The target was a metalloprotease from Curtobacterium.

Target sequence: MHIVVRRSGGLAGTSRGWRVDTESRDDPDAWYDLVGALPREEPVRRRRVVPDDFTWTVTVARTTVTIPGSQLDGPWAALVRRVRDEGDPD

Starting antibody Fv, with heavy (HC) and light (LC) chains each numbered sequentially: VH: EVQLVQSGAEVKKPGESLKISCKGSGYSVTNNEIGWVRQMPGKGLEWMGLINIDNSYTEYSPSFQGQVTISADKSITTAYLQWSSLKASDTAMYYCARSYDIRGKYDISWGQGTLVTVSS VL: DIVMTQTPLSSPVTLGQPASISCRSSQSLVDKFGDNFLSWLQQRPGQPPRLLIYEASNRASGVPDRFSGSGAGTDFTLKISRVEAEDVGVYYCMQELSKPVTFGGGTKVEIK

Co-folded model of the target and the binder:
Amino acid sequence: MHIVVRRSGGLAGTSRGWRVDTESRDDPDAWYDLVGALPREEPVRRRRVVPDDFTWTVTVARTTVTIPGSQLDGPWAALVRRVRDEGDPD
Amino acid sequence: EVQLVQSGAEVKKPGESLKISCKGSGYSVTNNEIGWVRQMPGKGLEWMGLINIDNSYTEYSPSFQGQVTISADKSITTAYLQWSSLKASDTAMYYCARSYDIRGKYDISWGQGTLVTVSS
Amino acid sequence: DIVMTQTPLSSPVTLGQPASISCRSSQSLVDKFGDNFLSWLQQRPGQPPRLLIYEASNRASGVPDRFSGSGAGTDFTLKISRVEAEDVGVYYCMQELSKPVTFGGGTKVEIK
Repeated sequence: MHIVVRRSGGLAGTSRGWRVDTESRDDPDAWYDLVGALPREEPVRRRRVVPDDFTWTVTVARTTVTIPGSQLDGPWAALVRRVRDEGDPD
Repeated sequence: EVQLVQSGAEVKKPGESLKISCKGSGYSVTNNEIGWVRQMPGKGLEWMGLINIDNSYTEYSPSFQGQVTISADKSITTAYLQWSSLKASDTAMYYCARSYDIRGKYDISWGQGTLVTVSS
Repeated sequence: DIVMTQTPLSSPVTLGQPASISCRSSQSLVDKFGDNFLSWLQQRPGQPPRLLIYEASNRASGVPDRFSGSGAGTDFTLKISRVEAEDVGVYYCMQELSKPVTFGGGTKVEIK
């Protein structure tokens, strides 16, 4: 499956993206475990102390979720981190 | 390449209105937000705010909230910066900017600037 | 607002010699993923700003390798290994982590 992560914000809506095709990776089961851990509900609406005014969009296969940076935590943050670390620029 | 073309220089008197423009063009449009930056004569840079041209979502720096209006016309990919009543302290160079990422190469495209002079 | 403090205010440099510009932020510019949202801009006389460095250390497209950025958290440095005549201008640091976006006061680099 395809996973696409984008971050937008900053001076002029800075937008950067990363993508991965989990079927092209050495450990696809680890990717499926990350996706399987995602909440099925909307993210918890709790403001974090650390400033992060970026907006994140995460597309898993054909489903896209929009997450404010201040609310990006838990399993969503774990997926974003791995796509950024191991994926390709999009 | 992403290009931003701004409207020409303006000479105005205090109390007059003004609307300046920033038109985007280019072959890769991964971001439809345009930011505005002020540079007063001989001074540094100040972020004024931004607008998303597609949905008109707008953010202002607190220093500029209520001082200017940022707007857009999606049909011509143009952002605007507008004053209802200019002050001499509005004399500055105004830049628009758009960020983009093409194949992992991040950059910021800047307009050429619009000089606004407000004098009695 | 995050306050950005640049030093020096002016940096006269002999052609071919290095220049170093410091930027300090009033708050950490590190996000939860370890990225530092500090950029360096160059403004040549009579021109709009130009991005040199993003995320503290990445050169933007077309920026010569004599420009390098380093630092993390609240302390950042831009270095020009060998200053050329075309490097004359004002250099700004800029943070994008927290709105409003804020800039350092600028450092004028000139040939002495």

All structures were modeled, and every binding outcome is a prediction from those models, not a measurement.

Round 1 replaced K with N at LC position 99, in CDR-L3, where the backbone hydrogen-bonded to target D53. The replacement was predicted to be tolerated, and the starting antibody remained the working design. N99 kept the bond and rested against D53. A backbone bond plausibly had little need of the lysine side chain.

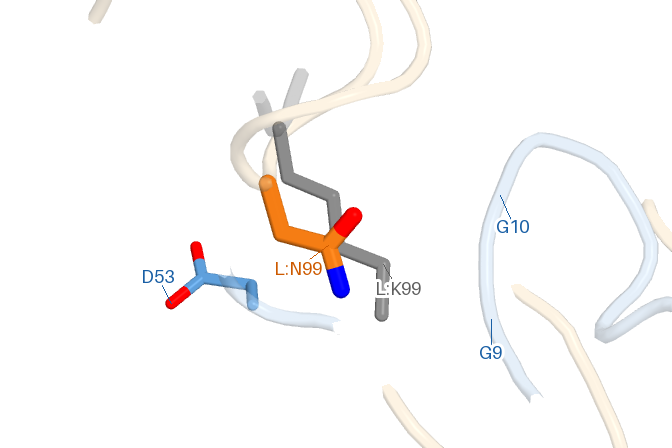
K to N at LC 99 near target G9, G10 and D53, with the old side chain gray, the new one orange and target residues blue. The close-ups each come from a single predicted structure, whose polar contacts are dashed; the description keeps to bonds found in a majority of the models.

Round 2 changed F to Y at LC position 33 and D to E at LC position 35, both in CDR-L1. F33 had nestled among target W56, L72 and the helical residues A77, V80, R81 and R84, while D35 formed a salt bridge with R84. Predicted affinity decreased, and the pair was dropped. No reliable pose emerged. The added hydroxyl may have suited this largely nonpolar pocket poorly, but neither replacement was tested alone.

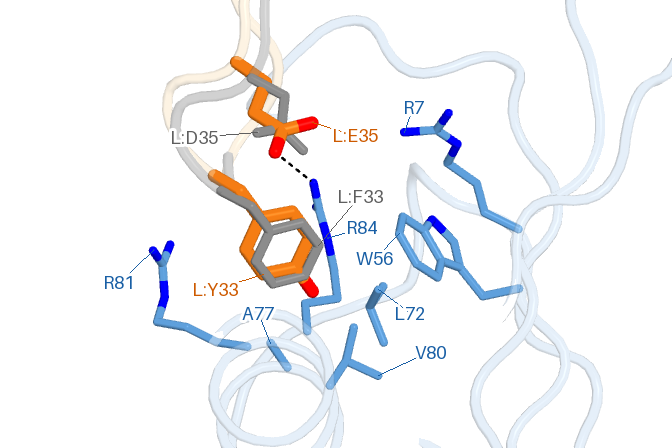
F to Y at LC 33 and D to E at LC 35, with target W56, L72 and R84.

Round 3 changed Y to P at HC position 100, a CDR-H3 residue without consistent target contact. It came out ahead in the prediction and became the working design. P100 had no consistent contact either, and HC D101 lost its salt bridge to target R16, so the contacts did not explain the gain. Proline may have stiffened the loop in a useful shape.

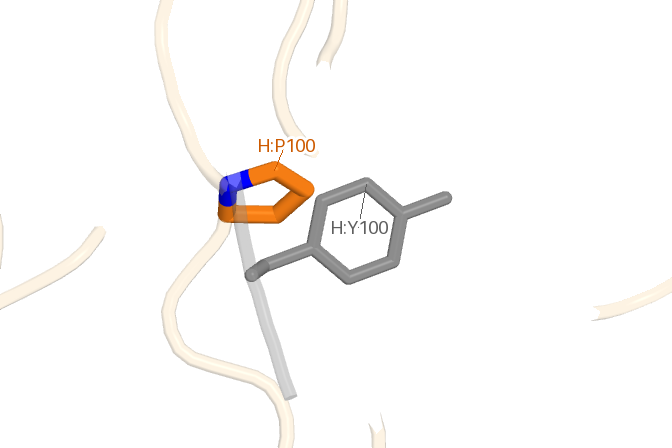
Y to P at HC 100, with no target residue close enough to draw.

Round 4 combined Y to N at HC position 106 with L to I at LC position 97. Y106 had touched and hydrogen-bonded to target T14. L97 had lain against target P51 and D52, its backbone bonded to that of D53. The pair was predicted to be damaging. N106 only grazed target R16, I97 had no lasting contact, and the heavy chain lost contacts with target L11 and G13. Either the missing ring or isoleucine's branching near the backbone could have been responsible.

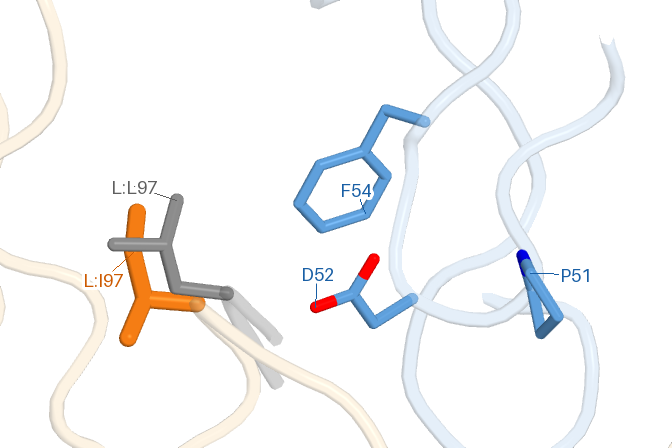
L to I at LC 97, with target P51, D52 and F54.

Round 5 paired L to F at HC position 50, which had brushed target G10 and L11, with F to Y at LC position 33, in the pocket by target W56. Predicted affinity decreased sharply, and no dependable pose was found. Both variants containing Y33 had now fallen behind, which cast suspicion on tyrosine without isolating it.

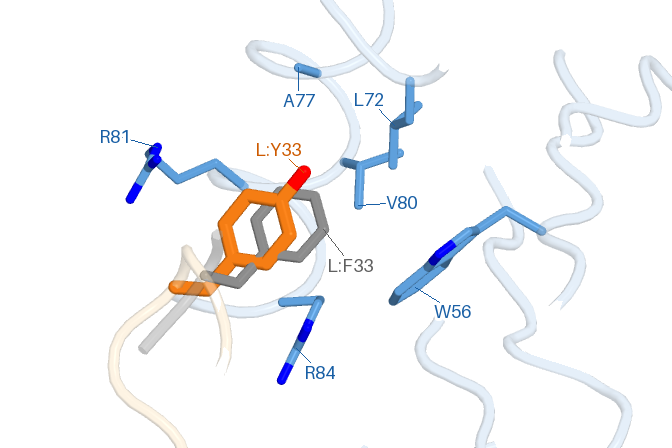
F to Y at LC 33, with target W56, L72, V80 and R84.

Round 6 changed G to L at HC position 35 and F to E at LC position 37. G35 had just reached target L11 and A12, while F37 lay against target R7 and F54. The pair was predicted to destabilize the complex greatly and gave no trustworthy pose. Leucine may have crowded the target loop, and glutamate may have put a charge against the nonpolar F54.

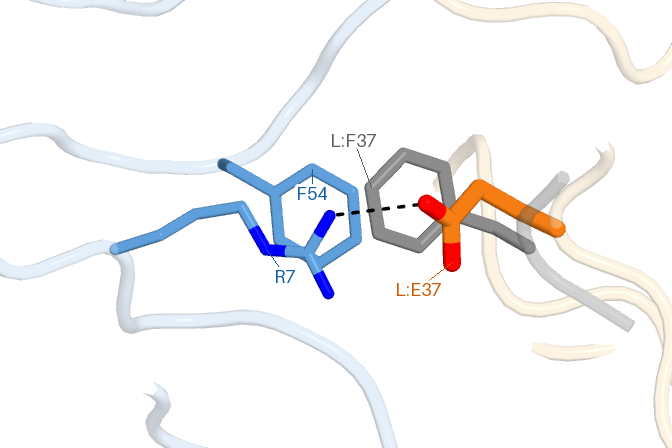
F to E at LC 37, with target R7 and F54.

Round 7 changed R to E at HC position 98, which had skimmed target A12, and D to P at LC position 35, the salt-bridge partner of target R84. The pair was predicted to be tolerated but was not kept. E98 stayed marginal, and P35 leaned on R84. LC D31 took over the salt bridge, perhaps compensating, while the backbones of LC E96 and L97 gained hydrogen bonds to target R7.

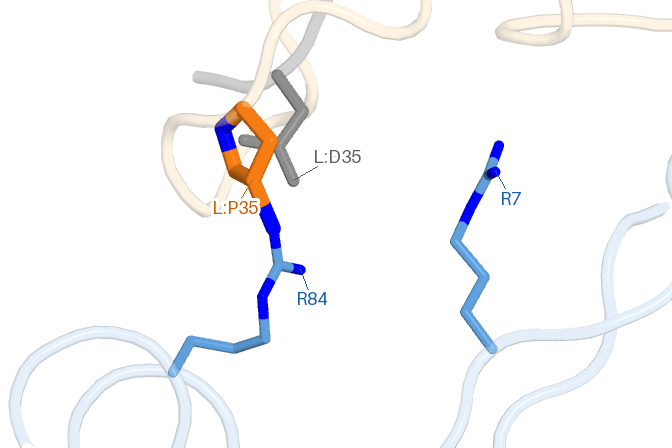
D to P at LC 35, with target R7 and R84.

Round 8 combined L to F at HC position 50, at the edge of target G10 and L11, with K to R at LC position 99, whose backbone bonded to target D53. Predicted affinity was about unchanged, and the working design stood. F50 scarcely met L11, suggesting room for a ring. R99 bonded to the backbone of target D52 instead, possibly offsetting the contacts LC L97 lost with P51 and D53.

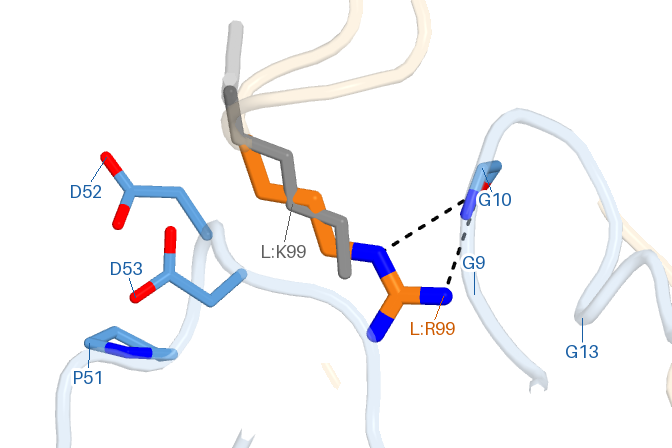
K to R at LC 99, with target P51, D52 and D53.

Round 9 revisited K to N at LC position 99, the partner of target D53, now with HC P100 present. It came out behind in the prediction. N99 lost the D53 bond, LC F37 parted from target F54, and LC L97 from target P51. The contrast with round 1 suggested that this replacement depended on the surrounding loops.

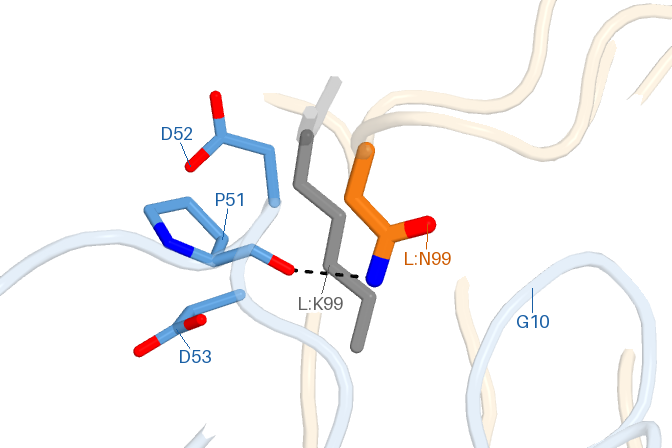
K to N at LC 99, with target G10, P51, D52 and D53.

Round 10 changed S to L at HC position 99, which had sat against target T14. This was predicted to be severely damaging, and the variant could not be placed with confidence. The space beside T14 was probably too tight for leucine, which also lacks serine's hydrogen-bonding hydroxyl.

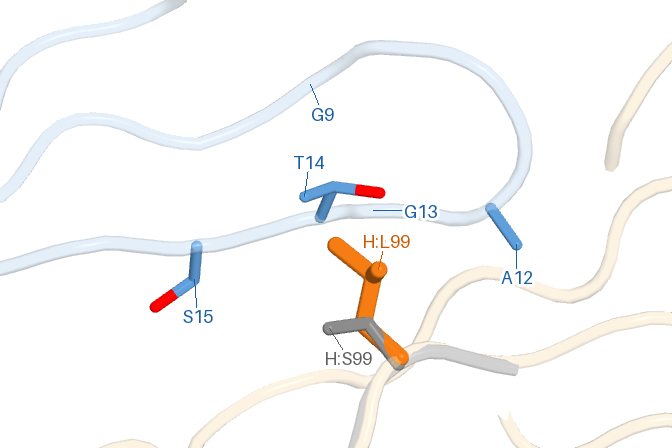
S to L at HC 99, laid onto the earlier design's pose, with target G13, T14 and S15.

Round 11 changed E to S at HC position 33 and K to E at HC position 105. E33 had contacted target G13 and bonded to its backbone, while K105 grazed target S15. The pair was predicted to be advantageous and was carried forward. S33 only brushed target A12 and G13, E105 lay at the fringe of target R16, and HC V37 now met target L11. The smaller serine may have let the target loop settle deeper, or the charge reversal may have suited R16.

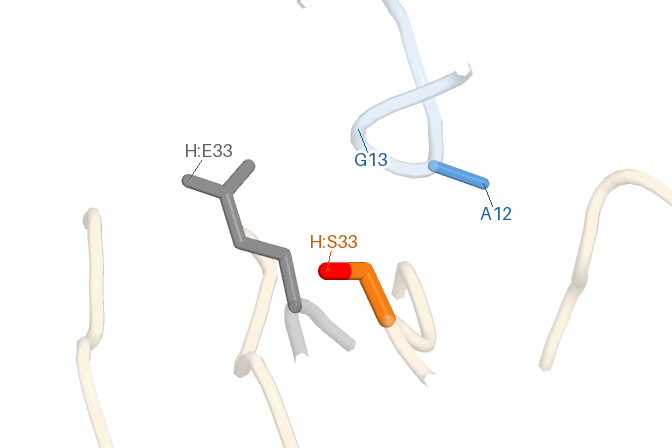
E to S at HC 33, with target A12 and G13.

Round 12 changed F to L at LC position 37, whose ring had spanned target R7 and F54. Predicted affinity decreased. L37 retained F54 but no longer reached R7, and a new salt bridge between HC R103 and target D90 did not make up the difference. A flat aromatic face probably suited the arginine better than leucine did.

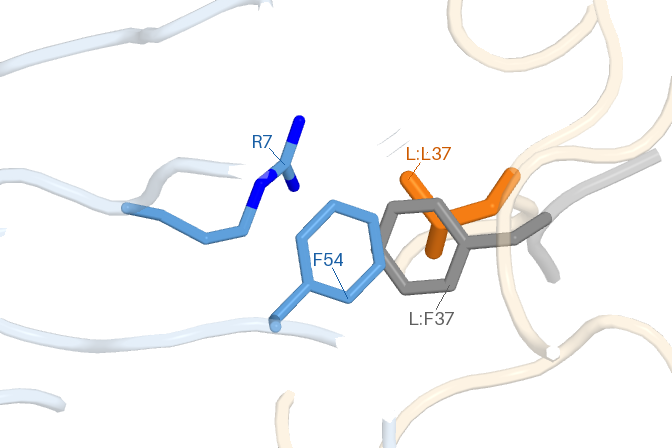
F to L at LC 37, with target R7 and F54.

Round 13 combined F to L at LC position 33, in the pocket between target W56 and the helix, with K to N at LC position 99, which had touched and bonded to target D53. The pair was predicted to stabilize the complex and entered the working design. L33 kept the pocket contacts except V80, and N99 preserved those with D53. LC K32 moved its hydrogen bonding from the backbones of target G69 and L72 to S70, and HC Y106 reached target R16. A smaller nonpolar residue may have let CDR-L1 reseat, though the credit could not be assigned to either replacement.

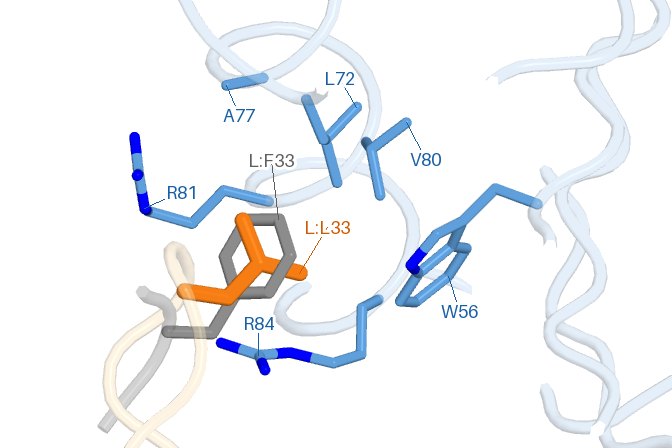
F to L at LC 33, with target W56, L72, A77, R81 and R84.

Round 14 changed L to D at LC position 97, which had covered target P51, D52 and F54 and shared a backbone hydrogen bond with D53. It came out far behind in the prediction. D97 merely skimmed target R7 and F54, and the backbone bond was gone. Aspartate likely removed needed nonpolar surface while bringing negative charge near the acidic D52 and D53.

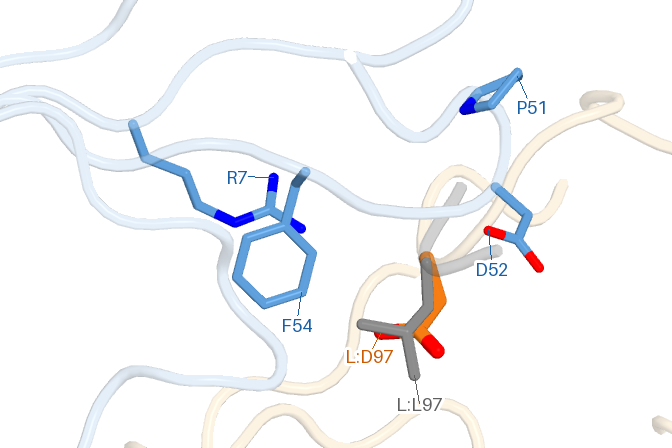
L to D at LC 97, with target R7, P51, D52 and F54.

Round 15 changed E to Y at HC position 105, loosely beside target R16, and L to V at LC position 97, on the target loop from P51 to F54. Predicted affinity decreased steeply. Y105 found no stable partner, and V97 lost the D53 bond, only grazing target R7 and F54. Valine may have been too short or awkwardly branched, although losing the charge near R16 could also have contributed.

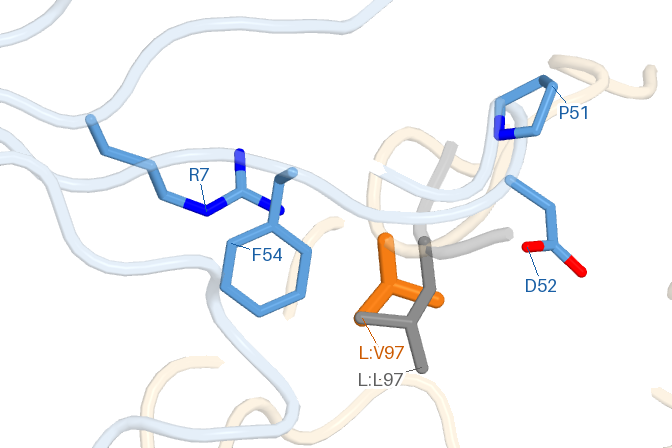
L to V at LC 97, with target R7, P51, D52 and F54.

Round 16 changed E to L at LC position 96 and N to H at LC position 99. E96 had touched target G10 and bonded to the L11 backbone, while N99 engaged target D53. The pair was predicted to be strongly damaging and was discarded. L96 contacted G10 and L11 without the bond, and H99 left D53 for the G10 backbone. The added nonpolar contact apparently could not replace the lost polar anchors.

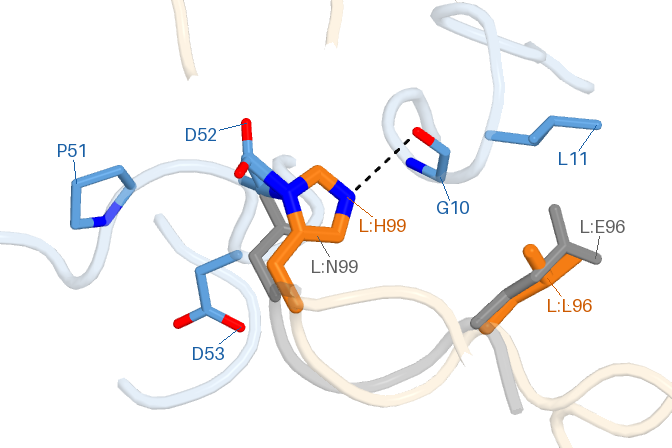
E to L at LC 96 and N to H at LC 99, with target G10, L11 and D53.

The best design came from round 13 and was far ahead of the start in the prediction, with a confidently modeled interface. It carried HC S33, P100 and E105, and LC L33 and N99.

Final sequence: VH: EVQLVQSGAEVKKPGESLKISCKGSGYSVTNNSIGWVRQMPGKGLEWMGLINIDNSYTEYSPSFQGQVTISADKSITTAYLQWSSLKASDTAMYYCARSPDIRGEYDISWGQGTLVTVSS VL: DIVMTQTPLSSPVTLGQPASISCRSSQSLVDKLGDNFLSWLQQRPGQPPRLLIYEASNRASGVPDRFSGSGAGTDFTLKISRVEAEDVGVYYCMQELSNPVTFGGGTKVEIK

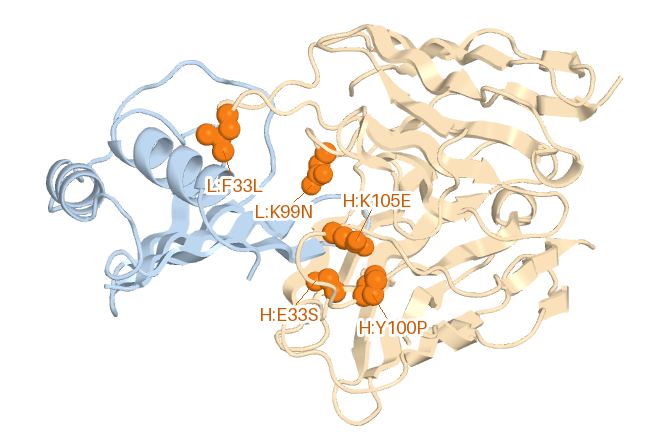
The final complex, with the target pale blue, the binder pale orange and side chains that differ from the start as orange spheres.

Overall, the predictions favored a nonpolar cradle for target L11, formed by HC V37, W47 and W110 and LC M94, V101 and F103, with HC W47 and LC E96 bonding to its backbone. They favored leucine at LC 97 against the target's P51 to F54 loop, an aromatic ring at LC 37 for target R7 and F54, and leucine or phenylalanine at LC 33 beside the helix. Acidic LC D35 and E55 met the target's arginines, though D35 appeared replaceable. On the heavy chain, small serine at 99 and proline at 100 were preferred, as were S33 and E105 together. The predictions argued against bulk at HC 99, an acid at LC 97 and loss of the ring at LC 37. Paired replacements also cast doubt on tyrosine at LC 33, isoleucine or valine at LC 97, and leucine at LC 96 or HC 35.